# A nanobody interface on a halobacterial GNAT acetyltransferase

The starting design is a 114-residue nanobody that sits against helices and neighboring loops of a GNAT family N-acetyltransferase from Halobacteria. All structures and binding effects described here are inferred by computation, not measured. Residues are numbered sequentially along each chain rather than by an antibody scheme.

Target: MTGGAGRRIEVREAAGNDALDVRRVLDGALLEVPEELDERIRAGEVLVSTDDGAVTGALVLDGSRVEAVAVRPRRRGNGIGSELVAAAAERVDGPLAADFRPDVRPFYESLGFEVEEAENDGNGGTEGVDHLRGRLHQGLD

Starting design: QVQLVESGGGLVQAGGSLRLSCAASGSIANAFRVGWYRQAPGKQRELVAAIFRNGKTYYADSVKGRFTLSRDNAKNTVYLQMNSLKPEDTAVYYCNVILGNSYWGQGTQVTVSS

In silico complex, binder last:
Amino acid sequence: MTGGAGRRIEVREAAGNDALDVRRVLDGALLEVPEELDERIRAGEVLVSTDDGAVTGALVLDGSRVEAVAVRPRRRGNGIGSELVAAAAERVDGPLAADFRPDVRPFYESLGFEVEEAENDGNGGTEGVDHLRGRLHQGLD
Amino acid sequence: QVQLVESGGGLVQAGGSLRLSCAASGSIANAFRVGWYRQAPGKQRELVAAIFRNGKTYYADSVKGRFTLSRDNAKNTVYLQMNSLKPEDTAVYYCNVILGNSYWGQGTQVTVSS
Repeated sequence: MTGGAGRRIEVREAAGNDALDVRRVLDGALLEVPEELDERIRAGEVLVSTDDGAVTGALVLDGSRVEAVAVRPRRRGNGIGSELVAAAAERVDGPLAADFRPDVRPFYESLGFEVEEAENDGNGGTEGVDHLRGRLHQGLD
Repeated sequence: QVQLVESGGGLVQAGGSLRLSCAASGSIANAFRVGWYRQAPGKQRELVAAIFRNGKTYYADSVKGRFTLSRDNAKNTVYLQMNSLKPEDTAVYYCNVILGNSYWGQGTQVTVSS
């Protein structure tokens, strides 16, 4: 009966007038905002998610690398991060990559990234690794 | 245009099991991701389990070893087998499919009594 009033999450390339909202989303997730964000937006390297025109999340691509992905805290749990990653995957040939700190590993795993094993030299161990590398393979096999 | 209908929720005592089903109105074989979220009262909705197109799976730490996600592509159905249930598993469970768009079911209540 009320199906015509439903809200819809849309993922699209950011436009120039999204820059402030993208900064806010990245800042809210404690991520660094790219210095040349306006240029990145013009180059088509920034995706946004929107709900009735309001930006709910953002993803920044550098080639095949997800440089940043963030969702507004009150919008988390609605699959928005995964929709951003799915859209990024459609724009990239081959796997997506990401580098992230170990404490956010569960977030990236929930987006479909697999952590690549670090090479061990067998002496001393490397328990305090500051960054992990993840890849999301697209099942091109 | 894909509709999802969950079933299998209910009231169960701690230590028990439930199997949730999610029937899709069309093919989900090529979905980027199929999975289940849950939302407990007063909490943010969280991803519980997922299968990605490349065959890899995800399980939240709180359910690893107890929950198993599976799918039957011939029936366009996703299952969540929940064993060793705890009161903390009490929530509304939502089926979710990402296939171009993101599709959600209506949710099914799971209540685990102590």

From the binder's CDR1, F32 rests on the target's A86 and L136, and R33 hydrogen-bonds to S82. In CDR2, F52 and Y58 cover the target's E109 to G112, N54 bonds to the backbone of H137, and R53 and K56 form salt bridges with E90 and E114. In CDR3, I98 and S102 meet the helix carrying the target's S82 and E83, while framework residues, including Q44 and W104, lie along the loop from R76 to G79. Each trial modifies the best design so far, called the incumbent.

## The acidic helix and its hydrophobic patch

Trial 1, R53K/N101S, is computed to be favorable, and both swaps are carried forward. The binder's R53 gives up its salt bridge with the target's E90, leaving a lysine that grazes L140. Position 101, previously without a steady partner, now brushes the target's R8 and E83, while the binder's S102 loses its hydrogen bond to E83. These contacts do not explain the gain, but the E90 bridge appears dispensable.

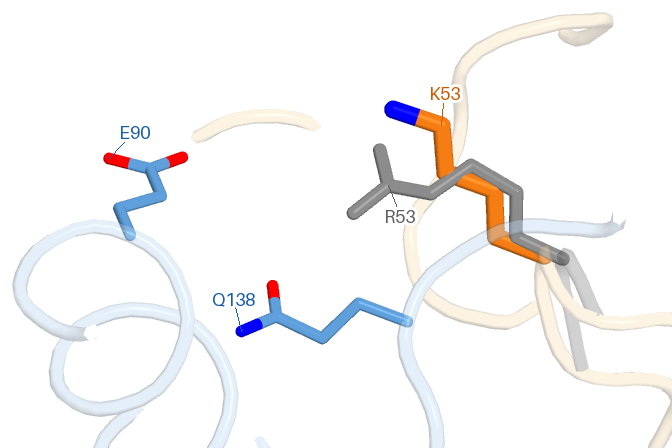
R53K near the target's E90 and Q138, with the old side chain gray, the new one orange and target residues blue. The close-ups each come from a single predicted structure, whose polar contacts are dashed; only those that persist from model to model count as bonds in the text.

For F32W/Y103K, in trial 2, the computed effect is strongly unfavorable. Previously F32 lay on the target's A86 and L136 and Y103 only skimmed R8; the variant has no reliable pose. Tryptophan may crowd the hydrophobic patch, or lysine may be repelled by the nearby arginine.

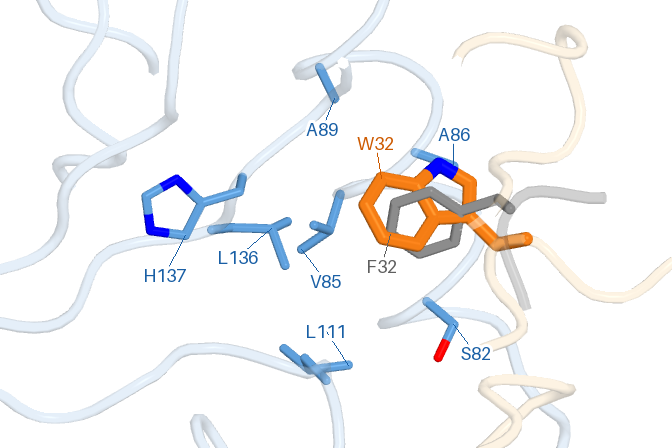
F32W among the target's A86, A89, L111 and L136.

Trial 3 makes the single swap S102G, which is computed to be favorable and joins the incumbent. Serine rested against the target's E83, whereas glycine hydrogen-bonds to it through the backbone. Removing the side chain plausibly lets the main chain approach more closely.

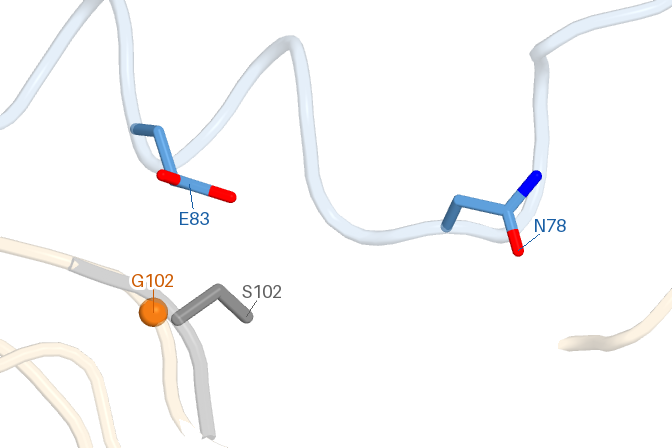
S102G beside the target's N78 and E83.

F32R/S101D, trial 4, is computed to be very unfavorable, with no dependable placement of the binder. It puts a charge where F32 covered the target's A86 and L136, and an acid where S101 brushed the acidic E83. Either mismatch could be responsible.

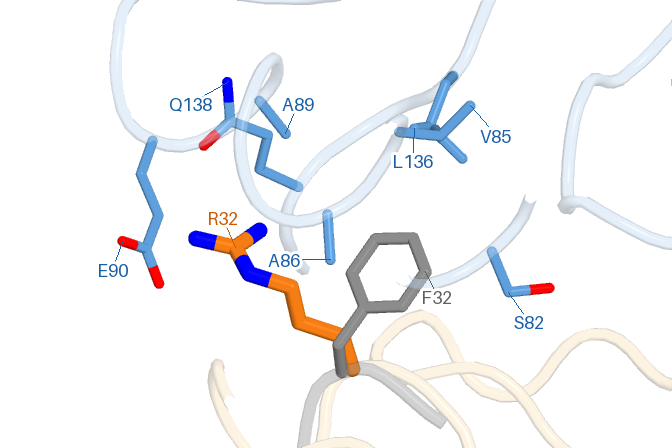
F32R near the target's A86, E90 and L136.

## CDR2 and the edges of the site

In trial 5, Y58N is computed to be strongly unfavorable. The binder's tyrosine lay across the target's E109 and S110, and with asparagine no convincing complex emerges. A short amide probably cannot replace the ring's broad surface.

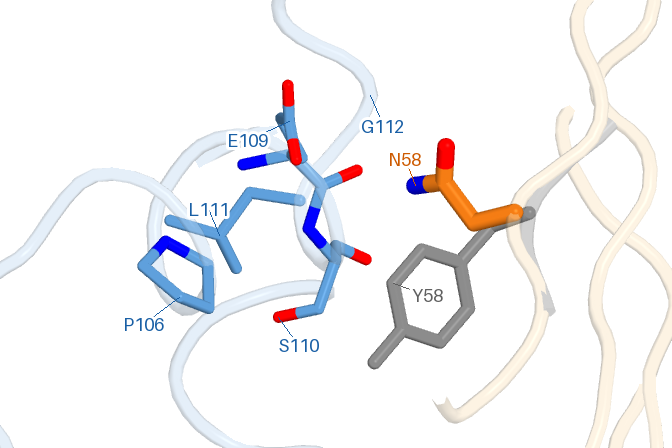
Y58N overlaid on the incumbent's pose, near the target's P106, E109 and S110.

Y58H, in trial 6, is also computed to be unfavorable, though less severely. Histidine keeps both contacts, with the target's E109 and S110. The order of tyrosine, histidine and asparagine suggests that a ring helps here, and that a larger, less polar one helps more.

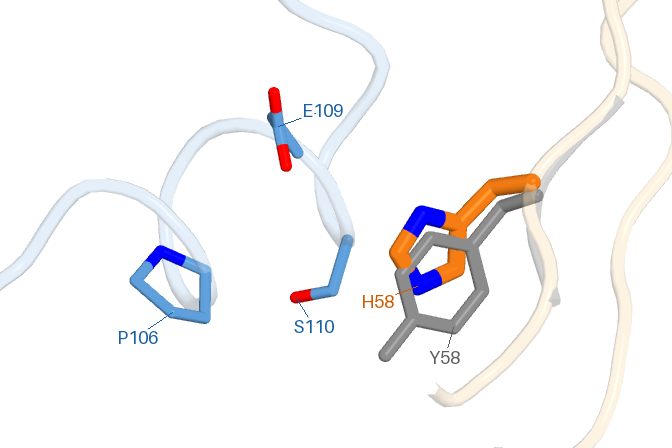
Y58H beside the target's P106, E109 and S110.

Trial 7 combines N54V/G102H, and the computed result is highly unfavorable. The binder's N54 bonded to the backbone of the target's H137, and G102 to E83, but the variant's position is uncertain. Valine has no side-chain hydrogen-bonding group and histidine adds bulk at a close approach, so either could do the damage.

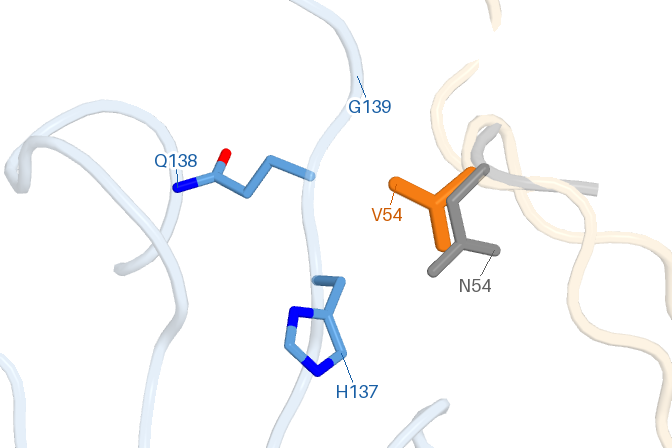
N54V overlaid on the incumbent's pose, beside the target's H137, Q138 and G139.

With K56R, trial 8 is computed to be about neutral, so lysine stays. Arginine still touches the target's E114 but trades the salt bridge for a hydrogen bond to the backbone of E109, and the binder's N54 stops packing against H137. Either long, basic side chain seems to suit this acidic edge.

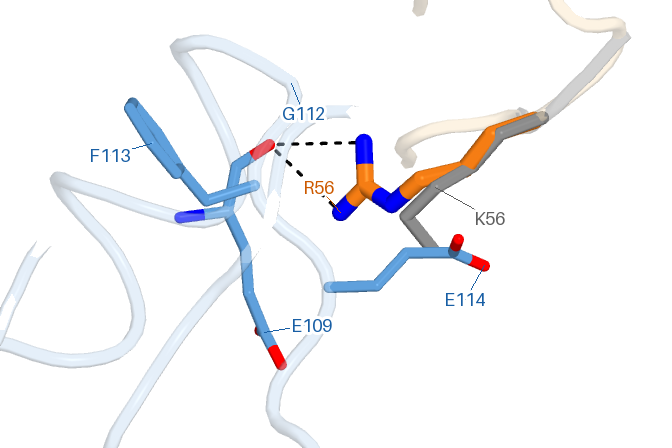
K56R near the target's E109, G112 and E114.

## CDR3 along the helix

G100M is computed to be strongly unfavorable in trial 9. Glycine made only glancing contact with the target's E90, yet methionine leaves the binder without a credible pose. That faint contact explains little; the loop may need glycine's flexibility or lack room for a side chain.

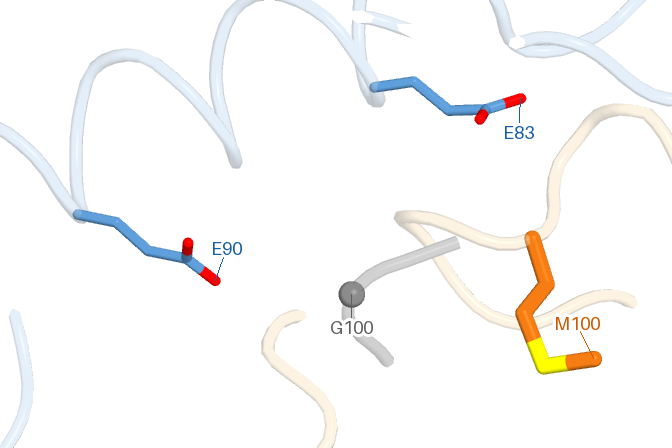
G100M overlaid on the incumbent's pose, with the target's E83 and E90.

The computed outcome of trial 10, I98R/S101Y, is likewise very unfavorable. I98 lay against the target's S82 and E83, and S101 skimmed E83; no trustworthy pose remains. Although arginine might seem to complement glutamate, both swaps add bulk and may crowd the helix.

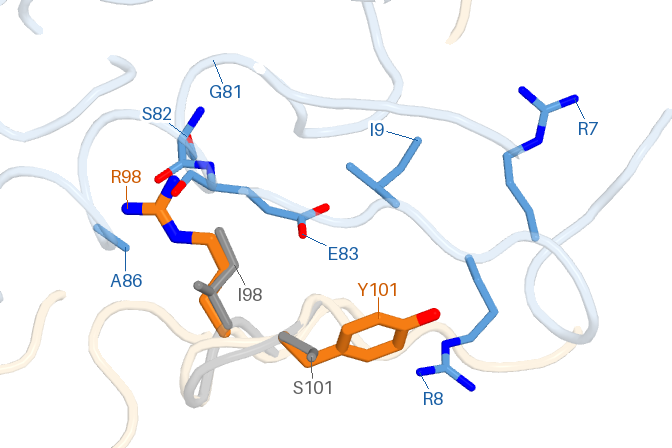
I98R/S101Y overlaid on the incumbent's pose, near the target's R7, R8, S82 and E83.

## The central face and its flanks

Trial 11, F32L/K56G, is computed to be highly unfavorable, and the binder cannot be placed with confidence. The pair shrinks the side chain covering the target's A86 and L136 and removes the one bridging to E114. This trial cannot separate the two costs.

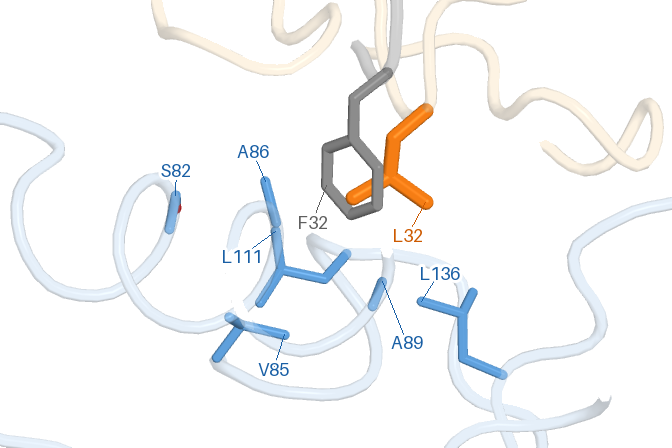
F32L among the target's A86, A89, L111 and L136.

F52I, in trial 12, is computed to be favorable and enters the incumbent. Phenylalanine touched the target's L111 and G112; isoleucine keeps both and adds S110. The binder's F32 now reaches L111, and R33 gains hydrogen bonds to the side chain and backbone of S110. Three peripheral contacts lapse: binder R45 with target G77, N54 with H137, and I98 with E83, all of them packing interactions. The smaller, branched residue seems to let the center of the interface settle closer.

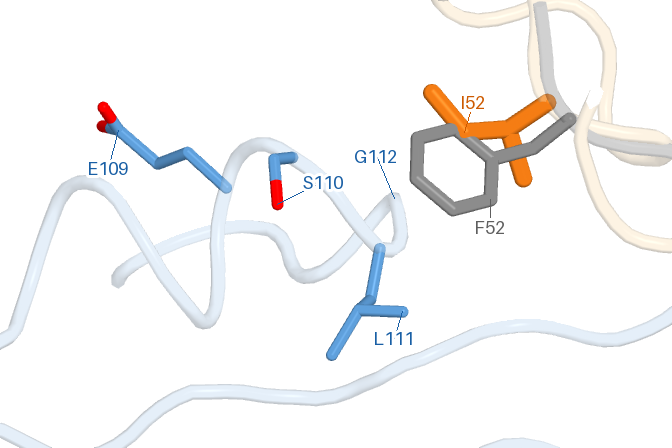
F52I against the target's S110, L111 and G112.

In trial 13 the computed effect of G102R is strongly unfavorable. Glycine's backbone bond to the target's E83 gives way to an unresolved pose, despite the attractive charge. Since glycine also outperforms serine, space probably matters more here than charge pairing.

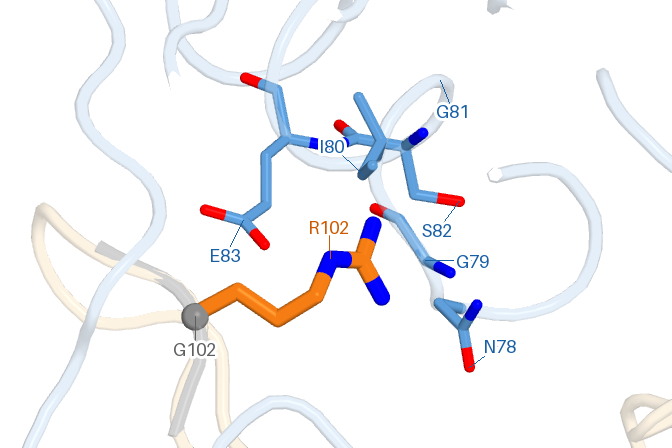
G102R overlaid on the incumbent's pose, near the target's N78, S82 and E83.

Trial 14 introduces I52W, computed to be very unfavorable. Isoleucine fitted against the target's S110, L111 and G112, while tryptophan yields no reliable complex. The decline from isoleucine through phenylalanine to tryptophan points to limited room.

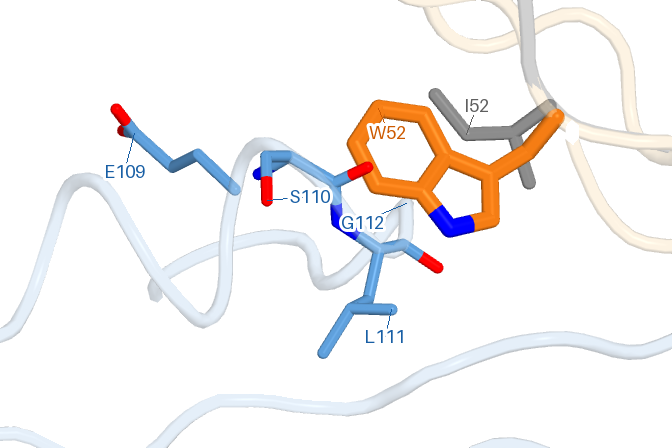
I52W overlaid on the incumbent's pose, by the target's S110, L111 and G112.

On its own, in trial 15, F32L is computed to be strongly unfavorable. Phenylalanine spanned the target's A86, L111 and L136, but leucine reaches only A86. The binder's N54 also loses its bond to the H137 backbone, and K56 its contact with G112. Hydrophobicity alone appears insufficient: the ring's reach may tie these parts of the site together.

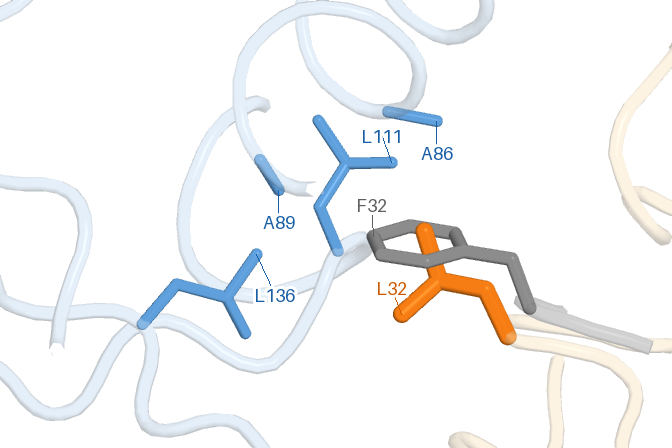
F32L with the target's A86, A89, L111 and L136.

For R33A/Y58V, trial 16, the computed outcome is highly unfavorable. Alanine forfeits arginine's hydrogen bonds to the target's S82 and S110, while valine still touches S110 as tyrosine did. The pose shifts, separating the binder's F32 from L111 and I52 from S110 and G112. Losing the arginine's bonds is a plausible cause, but so is losing the ring at 58.

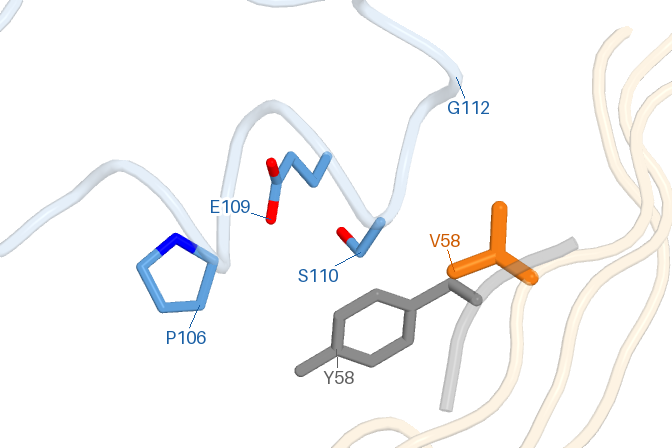
Y58V near the target's P106, E109, S110 and G112.

## What the target wants from a binder

The best design is the one from trial 12, carrying F52I/R53K/N101S/S102G. It is computed to be far more favorable than the start, with a confidently predicted interface.

Final design: QVQLVESGGGLVQAGGSLRLSCAASGSIANAFRVGWYRQAPGKQRELVAAIIKNGKTYYADSVKGRFTLSRDNAKNTVYLQMNSLKPEDTAVYYCNVILGSGYWGQGTQVTVSS

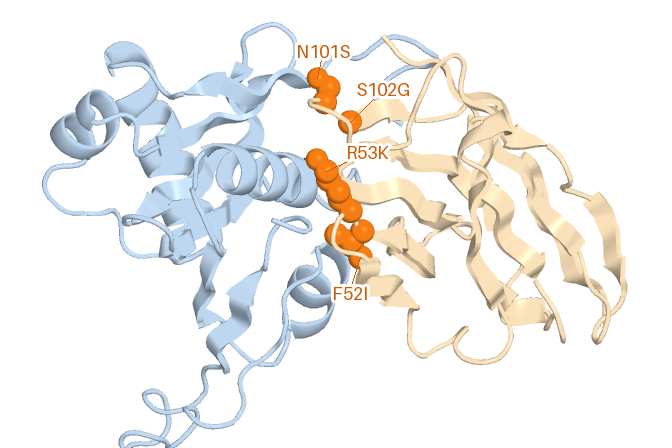
The final complex, with the target pale blue, the binder pale orange and side chains that differ from the start as orange spheres.

The predictions favor a closely fitted hydrophobic center: phenylalanine at binder position 32, spanning the target's A86, L111 and L136, and isoleucine at 52, against S110 to G112. Tyrosine is preferred at 58, and lysine or arginine serves at 56 beside the target's E114. The binder's R33, bonding to S82 and S110, N54, bonding to the G112 and H137 backbones, and I98, resting on S82, are worth keeping, although each was changed only in a pair. In CDR3 the predictions favor glycine at 100 and at 102, where the backbone bonds to the target's E83.

They disfavor bulk at 52, 100 and 102, and smaller side chains at 32 and 58. Although the target is acidic, fit appears to count for more than added positive charge.